Client: The target is a DUF2314 domain-containing protein from Agrilactobacillus.

Target sequence: MAYTLLNRTTLEKADHPSELQLATIDDKMTMVKLGFKAADGSLERMWVKVEAINGDQYRGKLINIPDRIEGLSEGDELNFTKDNIIAINNPQITYECKCADA

Starting nanobody, numbered sequentially along the chain: QVQLQESGGGLVQPGGSLRLSCIASGRTSSIYSMGWFRQVPGKERTFVSGIDFGRGILYYVNSVKGRFTISRDRAKNTVYLQMNSLKPEDTAVYYCAALLRGATSFYWGQGTQVTVSS

This is the structural model for those sequences.
């Protein structure tokens, strides 16, 4: 086993996606960040292009080039769950701050 | 427990407008986010717009940005989706969704049909 995936529940709440943010994920243009814990204990945070979604189960393609993980390469496909997702980039979602309630 | 009741759906011509409402009842003080999803037959439910109450952030999928506006009436525990410049591609069942503190899944309404057709 060349790596394990970090579970987002081990992060501070301010440092991981809300359920609303997770619901914005699609299989078109969304990238998600996962934490890859290598056999030597080092952690690499890398982006995965989401290709398929089935409930809480995801399949995607690794975008970054791993530094320390044997047997894992850019372009490799992997399976993960919503609990593994530590960041989201969906260019098809726009957000607005309503902090100035003027 | 929270119950969500959608209303405001219907048949409208392209370019028209509709206003969807979602009234929350029950243990509403724990709700920290609400939003709208839509579903076309044979496809999965997809995100449309949402409000994060604590952060004061509004979210829109780009295909509706500038045409749809989400808003909240806190006193009435109601969230609205104002839909302007409607297109046939907006035809779907629209579902209201709510997240309560500590929950890992949405509470859902029953859905309201929006049909945009000549």
């Amino acid at each position: 086993m060349a790596y394990t995936l970090l579970n987002r529940t081990t992060l501070e709440k301010a440092d991981h996606p809300s359920e609303l943010q997770l619901a914005t994920i699609d299989d078109k243009m969304t990238m998600v960040k996962l934490g890859f814990k290598a056999a030597d204990g080092s952690l690499e945070r890398m982006w995965v292009k989401v290709e398929a979604i089935n409930g809480d189960q995801y399949r995607g393609k690794l975008i970054n080039i791993p530094d320390r993980i044997e047997g894992l390469s850019e372009g490799d496909e992997l399976n993960f769950t919503k609990d593994n997702i530590i960041a989201i980039n969906n260019p098809q979602i726009t957000y607005e701050c309503k902090c100035a309630d003027a | 427990q929270v119950q969500l009741q959608e209303s405001g759906g219907g048949l409208v011509q392209p370019g028209g407008s509709l206003r969807l409402s979602c009234i929350a009842s029950g243990r509403t003080s724990s709700i920290y986010s609400m939003g709208w999803f839509r579903q076309v037959p044979g496809k999965e439910r997809t995100f449309v717009s949402g409000i994060d109450f604590g952060r004061g952030i509004l979210y829109y999928v780009n295909s509706v940005k500038g045409r749809f506006t989400i808003s909240r009436d806190r006193a009435k525990n109601t969230v609205y989706l104002q839909m302007n410049s409607l297109k046939p591609e907006d035809t779907a069942v629209y579902y209201c969704a709510a997240l309560l503190r500590g929950a890992t899944s949405f509470y859902w309404g029953q859905g309201t049909q929006v049909t945009v057709s000549s």

Consultant: Every structure and binding outcome here is a computer prediction, not a measurement.

Client: What happens with G50M and R55Y? In the binder's CDR2, Gly50 grazes the target's Leu20, and Arg55 grazes its Gln21.

Consultant: This mutant ranks lower than the starting design and has no reliable docked arrangement. Methionine may be too large where glycine had no side chain, but either mutation could be responsible.

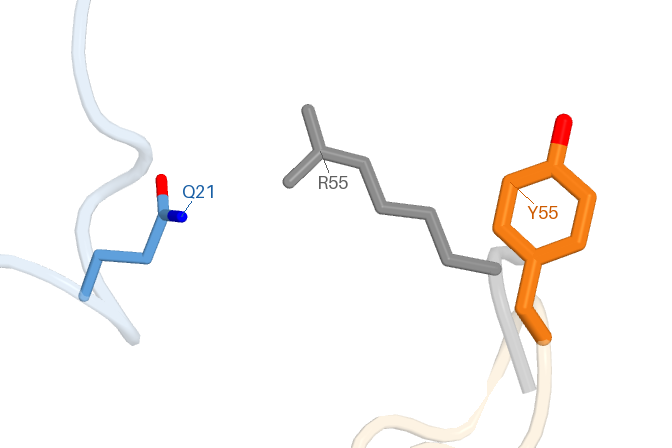
R55Y beside target Gln21, with the old side chain gray, the new one orange and target residues blue, as in all close-ups. Throughout, dashed lines are the polar contacts of just the one model drawn; the description keeps to bonds found in a majority of the models.

Client: And G56Q with L58R? These CDR2 residues make backbone hydrogen bonds to target Lys98 and Glu96 respectively, and Leu58 also rests against Lys98.

Consultant: The pair ranks lower than the start, and its placement is uncertain. Arginine could bring unwelcome positive charge near Lys98, though its effect isn't separated from the glutamine's.

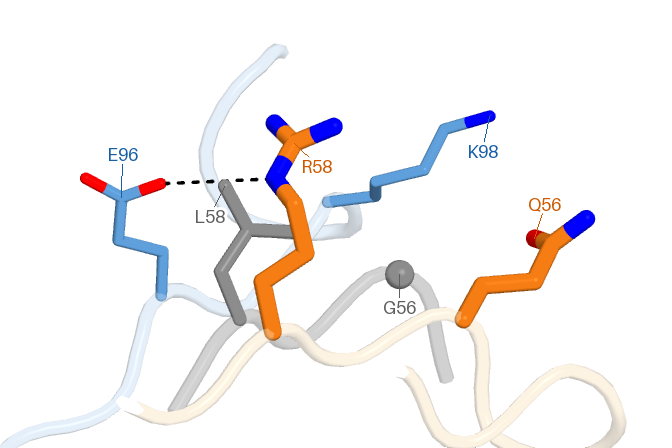
L58R and G56Q with target Glu96 and Lys98.

Client: What about S33L and T104V? Ser33 in CDR1 brushes target Leu20, while Thr104 in CDR3 hydrogen-bonds through its backbone to target Lys82.

Consultant: They rank lower than the start, with no dependable binding mode. Valine keeps the backbone atoms needed for that bond, so crowding by leucine is a plausible cause, but unconfirmed.

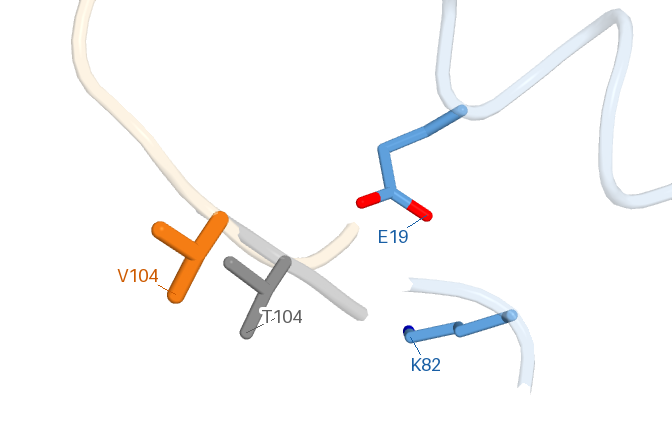
T104V with target Glu19 and Lys82.

Client: How does Y59I fare? Tyr59 in CDR2 lies against the target's helical Leu20 and Gln21 and against Tyr95 on its strand.

Consultant: It ranks far higher and becomes the current lead. Ile59 keeps Leu20 and Tyr95 but releases Gln21. Binder Arg55 now hydrogen-bonds to Gln21 and the backbone of target His16, while binder Leu99 loses Leu20. A compact hydrophobic side chain probably fits better between helix and strand, leaving Gln21 available to the arginine.

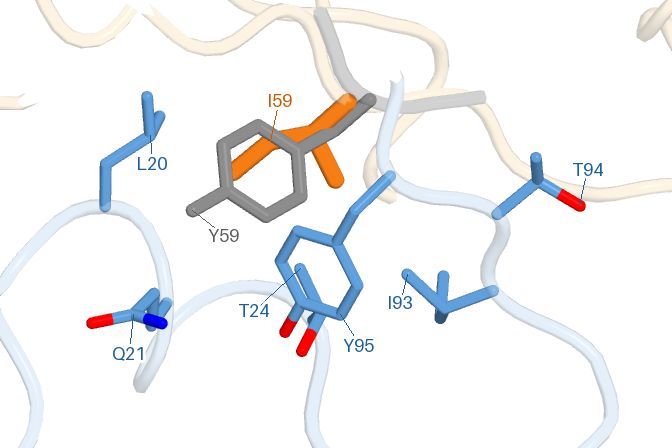
Y59I among target Leu20, Gln21, Thr24, Ile93, Thr94 and Tyr95.

Client: Suppose that lead takes L58I and I59Y. Leu58 pairs its backbone with target Glu96, and Ile59 contacts Leu20 and Tyr95.

Consultant: The result ranks lower. Ile58 keeps the backbone bond and touches target Lys98. Tyr59 adds target Ile93 and Gln21, hydrogen-bonding to the latter, while binder Tyr60 loses its side contact with Glu96. Undoing Y59I likely explains the drop, so extra contacts need not mean a better fit.

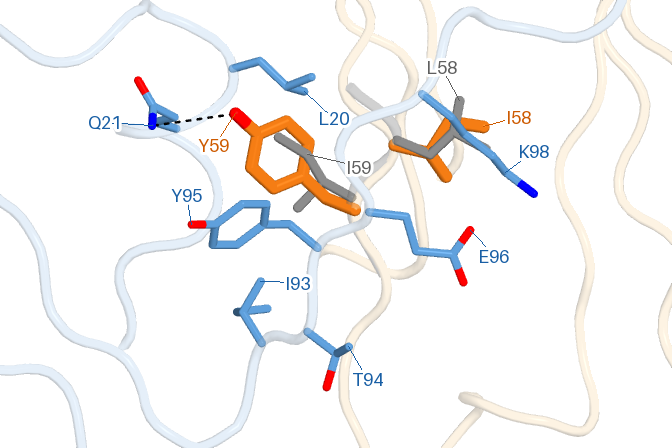
I59Y and L58I with target Leu20, Gln21, Ile93, Tyr95, Glu96 and Lys98.

Client: What of G56R with I59E? Gly56 bonds to the backbone of target Lys98, and Ile59 sits against Leu20 and Tyr95.

Consultant: This one ranks far lower than the current lead, and the complex is poorly defined. Burying glutamate among hydrophobic groups should be costly, and arginine might also repel Lys98.

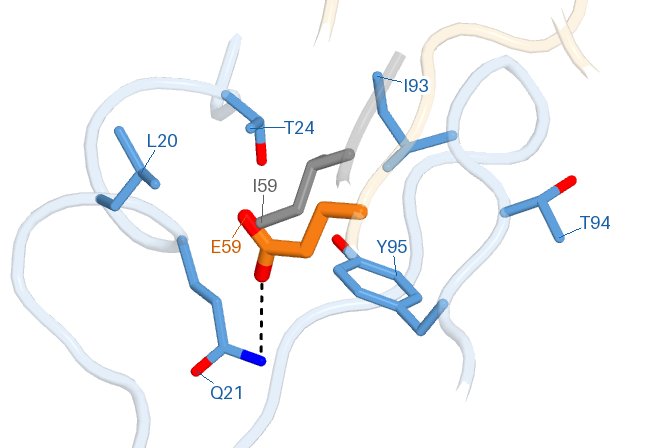
I59E with target Leu20, Gln21, Thr24, Ile93 and Tyr95.

Client: And R55Y alone? In the current lead, Arg55 leans on target Ser18 and hydrogen-bonds to Gln21 and the His16 backbone.

Consultant: The mutant ranks lower. Tyr55 makes no persistent contact with the target. Arginine's reach and hydrogen-bond donors seem to suit this polar patch in a way that a rigid ring cannot copy.

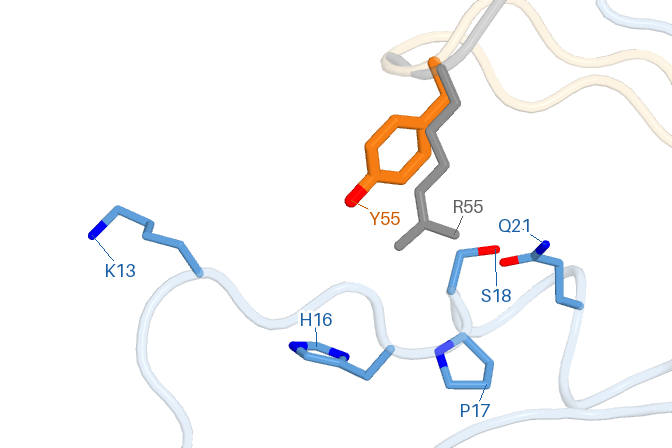
R55Y near target Lys13, His16, Pro17, Ser18 and Gln21.

Client: What does A103P do? Ala103 in CDR3 only skims target Glu19.

Consultant: Proline ranks lower. It has no lasting hold on the target, although binder Tyr32 now meets Glu19. Its constrained backbone may reshape the loop, but the contacts leave the cause unclear.

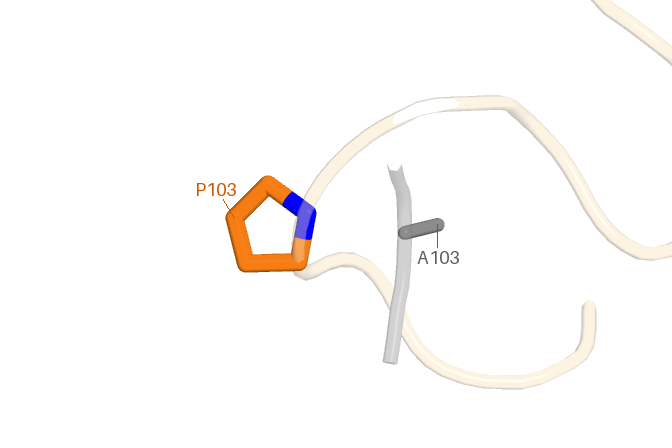
A103P, with the old binder laid onto the new pose and no target residue close enough to draw.

Client: How about I59V and F106K? Ile59 touches target Leu20 and Tyr95, and Phe106 in CDR3 covers Leu20 and Ala23 on the helix.

Consultant: Together they rank far lower, without a trustworthy pose. Lysine puts charge on a hydrophobic surface, and valine may underfill its space. Either could contribute.

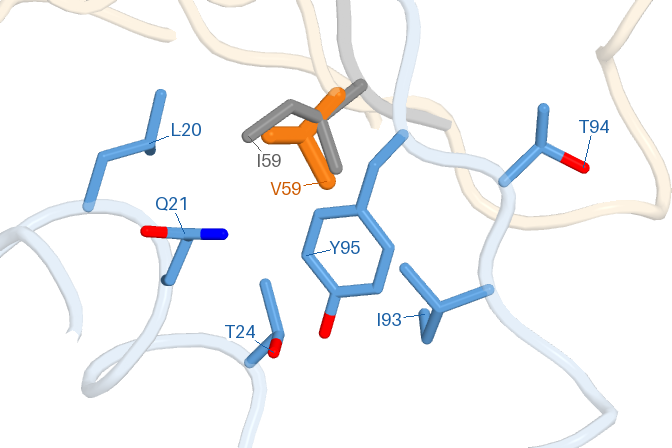
I59V with target Leu20, Gln21, Thr24, Ile93 and Tyr95.

Client: What if F106L is the only change to that ring lying over target Leu20 and Ala23?

Consultant: Leucine ranks far lower too, and the prediction settles on no clear complex. Hydrophobicity alone appears insufficient here; the broad aromatic ring probably covers the helix better.

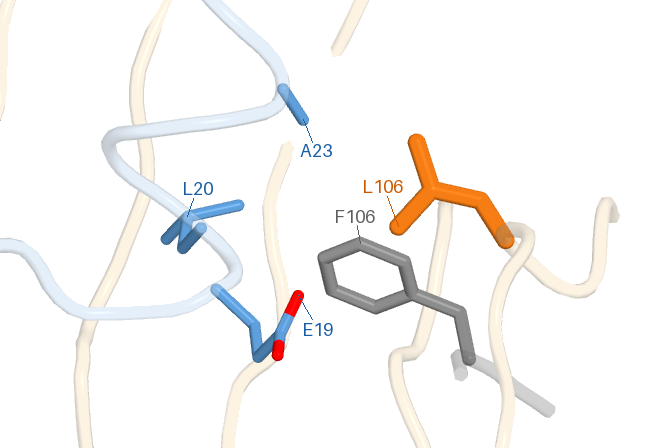
F106L with target Glu19, Leu20 and Ala23.

Client: And G56N together with F106L? Gly56 has its backbone bond to target Lys98, and Phe106 its contacts with Leu20 and Ala23.

Consultant: That ranks lower than the current lead. Asn56 keeps the bond and also rests on Lys98. Leu106 only brushes Ala23, and binder Asn62 loses a hydrogen bond to the backbone of target Thr94. The drop is smaller than with F106L alone, so asparagine may partly offset the poorer helix coverage.

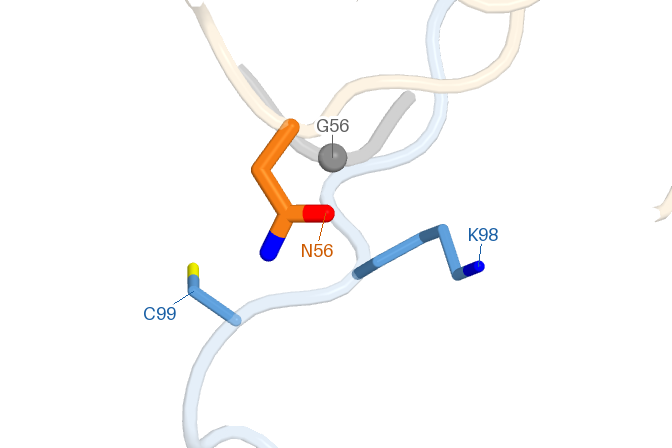
G56N with target Lys98 and Cys99.

Client: What comes of S33G and I59Y? Ser33 now sits against target Leu20, as does Ile59, which also meets Tyr95.

Consultant: The mutant ranks far lower, with its position on the target unresolved. It gives up the favorable isoleucine, and glycine may further loosen CDR1's support of Leu20.

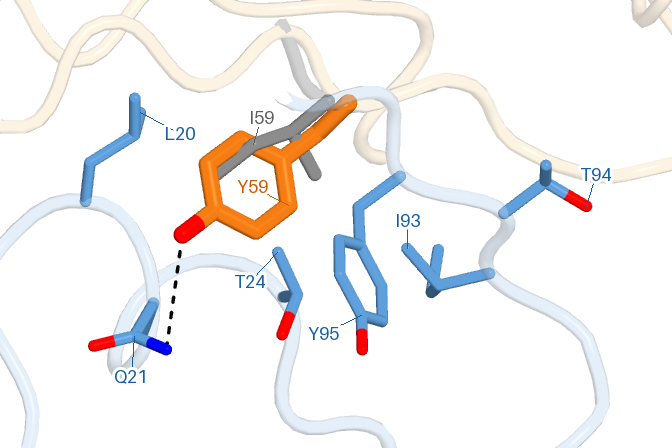
I59Y with target Leu20, Gln21, Thr24, Ile93 and Tyr95.

Client: Consider Y32E and A103E. Tyr32 in CDR1 has no consistent target contact, and Ala103 just reaches target Glu19.

Consultant: This pair ranks higher, and both mutations enter the current lead. Glu32 lightly touches target Lys13, Glu103 still skims Glu19, and binder Thr104 now rests against Glu19. Attraction to Lys13 might help, but such faint contacts explain little, and neither mutation can be credited alone.

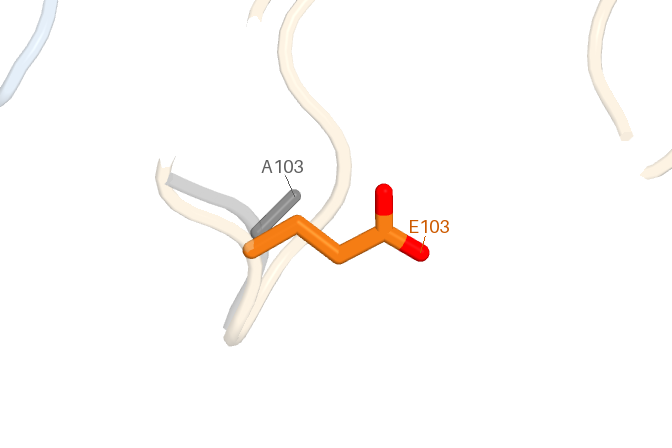
A103E, with no target residue near enough to be drawn.

Client: What about M34V and G56H? Met34 in CDR1 grazes target Leu20, and Gly56 pairs with the backbone of target Lys98.

Consultant: The combination ranks higher and takes over as the current lead. Val34 still grazes Leu20 and His56 keeps the backbone bond, so the contacts don't account for the gain. Position 56 evidently need not be glycine.

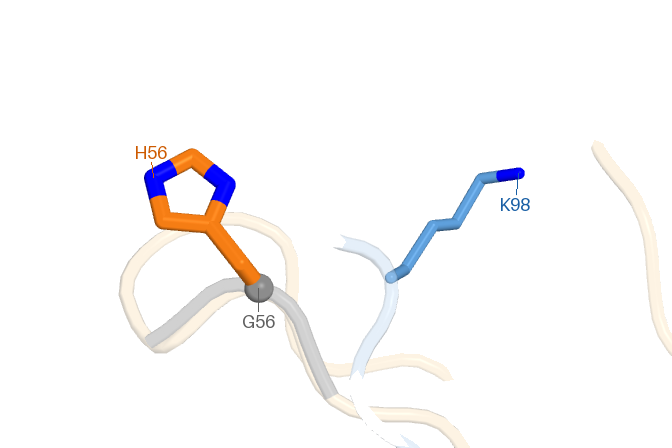
G56H beside target Lys98.

Client: And S33T with G35E? In CDR1, Ser33 lies against target Leu20, which Gly35 only just reaches.

Consultant: These rank far lower, and no convincing complex emerges. Glutamate likely forces bulk and charge into a tight spot near Leu20, though threonine's extra methyl could also interfere.

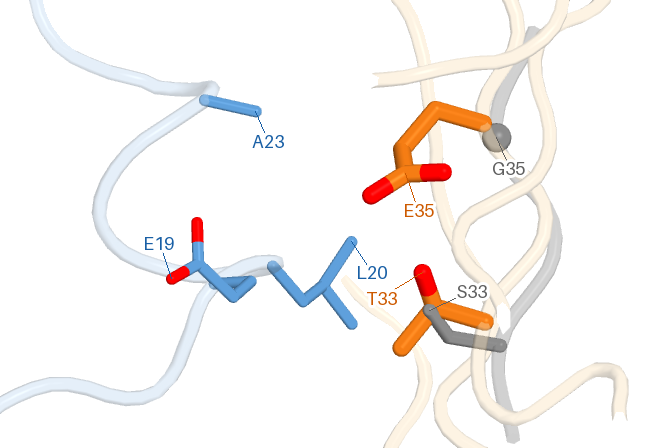
G35E and S33T with target Glu19, Leu20 and Ala23.

Client: How does T104N compare? Thr104 rests against target Glu19 and bonds through its backbone to target Lys82.

Consultant: It ranks about level, so the current lead keeps threonine. Asn104 retains the Lys82 bond but loses Glu19, which suggests that the side-chain contact matters little.

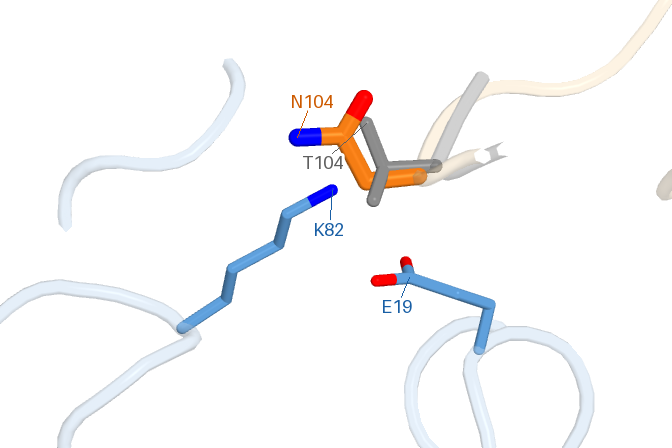
T104N with target Glu19 and Lys82.

Client: Which design is best overall?

Consultant: The one carrying Y32E, M34V, G56H, Y59I and A103E. It ranks far higher than the start and has a confidently predicted interface.

Its sequence: QVQLQESGGGLVQPGGSLRLSCIASGRTSSIESVGWFRQVPGKERTFVSGIDFGRHILIYVNSVKGRFTISRDRAKNTVYLQMNSLKPEDTAVYYCAALLRGETSFYWGQGTQVTVSS

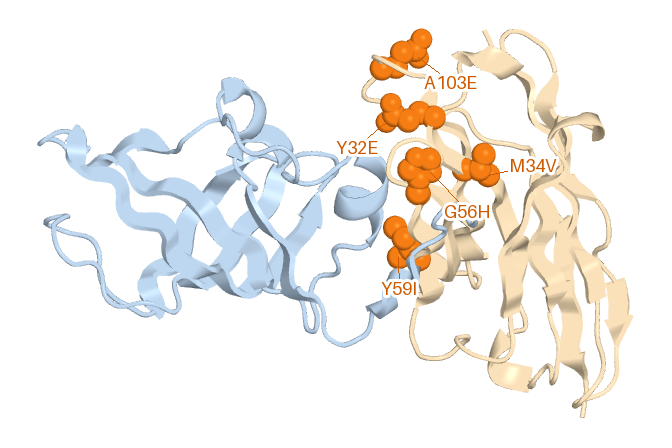
The whole final complex, with the target pale blue, the binder pale orange and side chains that differ from the start as orange spheres.

Client: So what does this target want from a binder?

Consultant: The predictions favor pairing with its strand while covering the neighboring helix. Binder His56, Leu58, Tyr60 and Asn62 make backbone bonds to target Lys98, Glu96, Thr94 and Gln92 respectively. The framework also contributes: Phe37 meets target Ala23, Phe47 meets Thr24 and Ile93, and Lys65 forms a salt bridge with Glu96, though these residues are never varied.

The clearest side-chain preferences are isoleucine at binder position 59, between target Leu20 and Tyr95, phenylalanine at 106, over Leu20 and Ala23, and arginine at 55, reaching His16 and Gln21. Position 56 accommodates histidine, and 104 takes threonine or asparagine.

The predictions disfavor tyrosine at 55 or 59, leucine at 106 and proline at 103. On weaker evidence from paired mutations, they also favor keeping Ser33, Gly35 and Gly50 small, avoiding charge at 59 and 106, and keeping arginine away from target Lys98.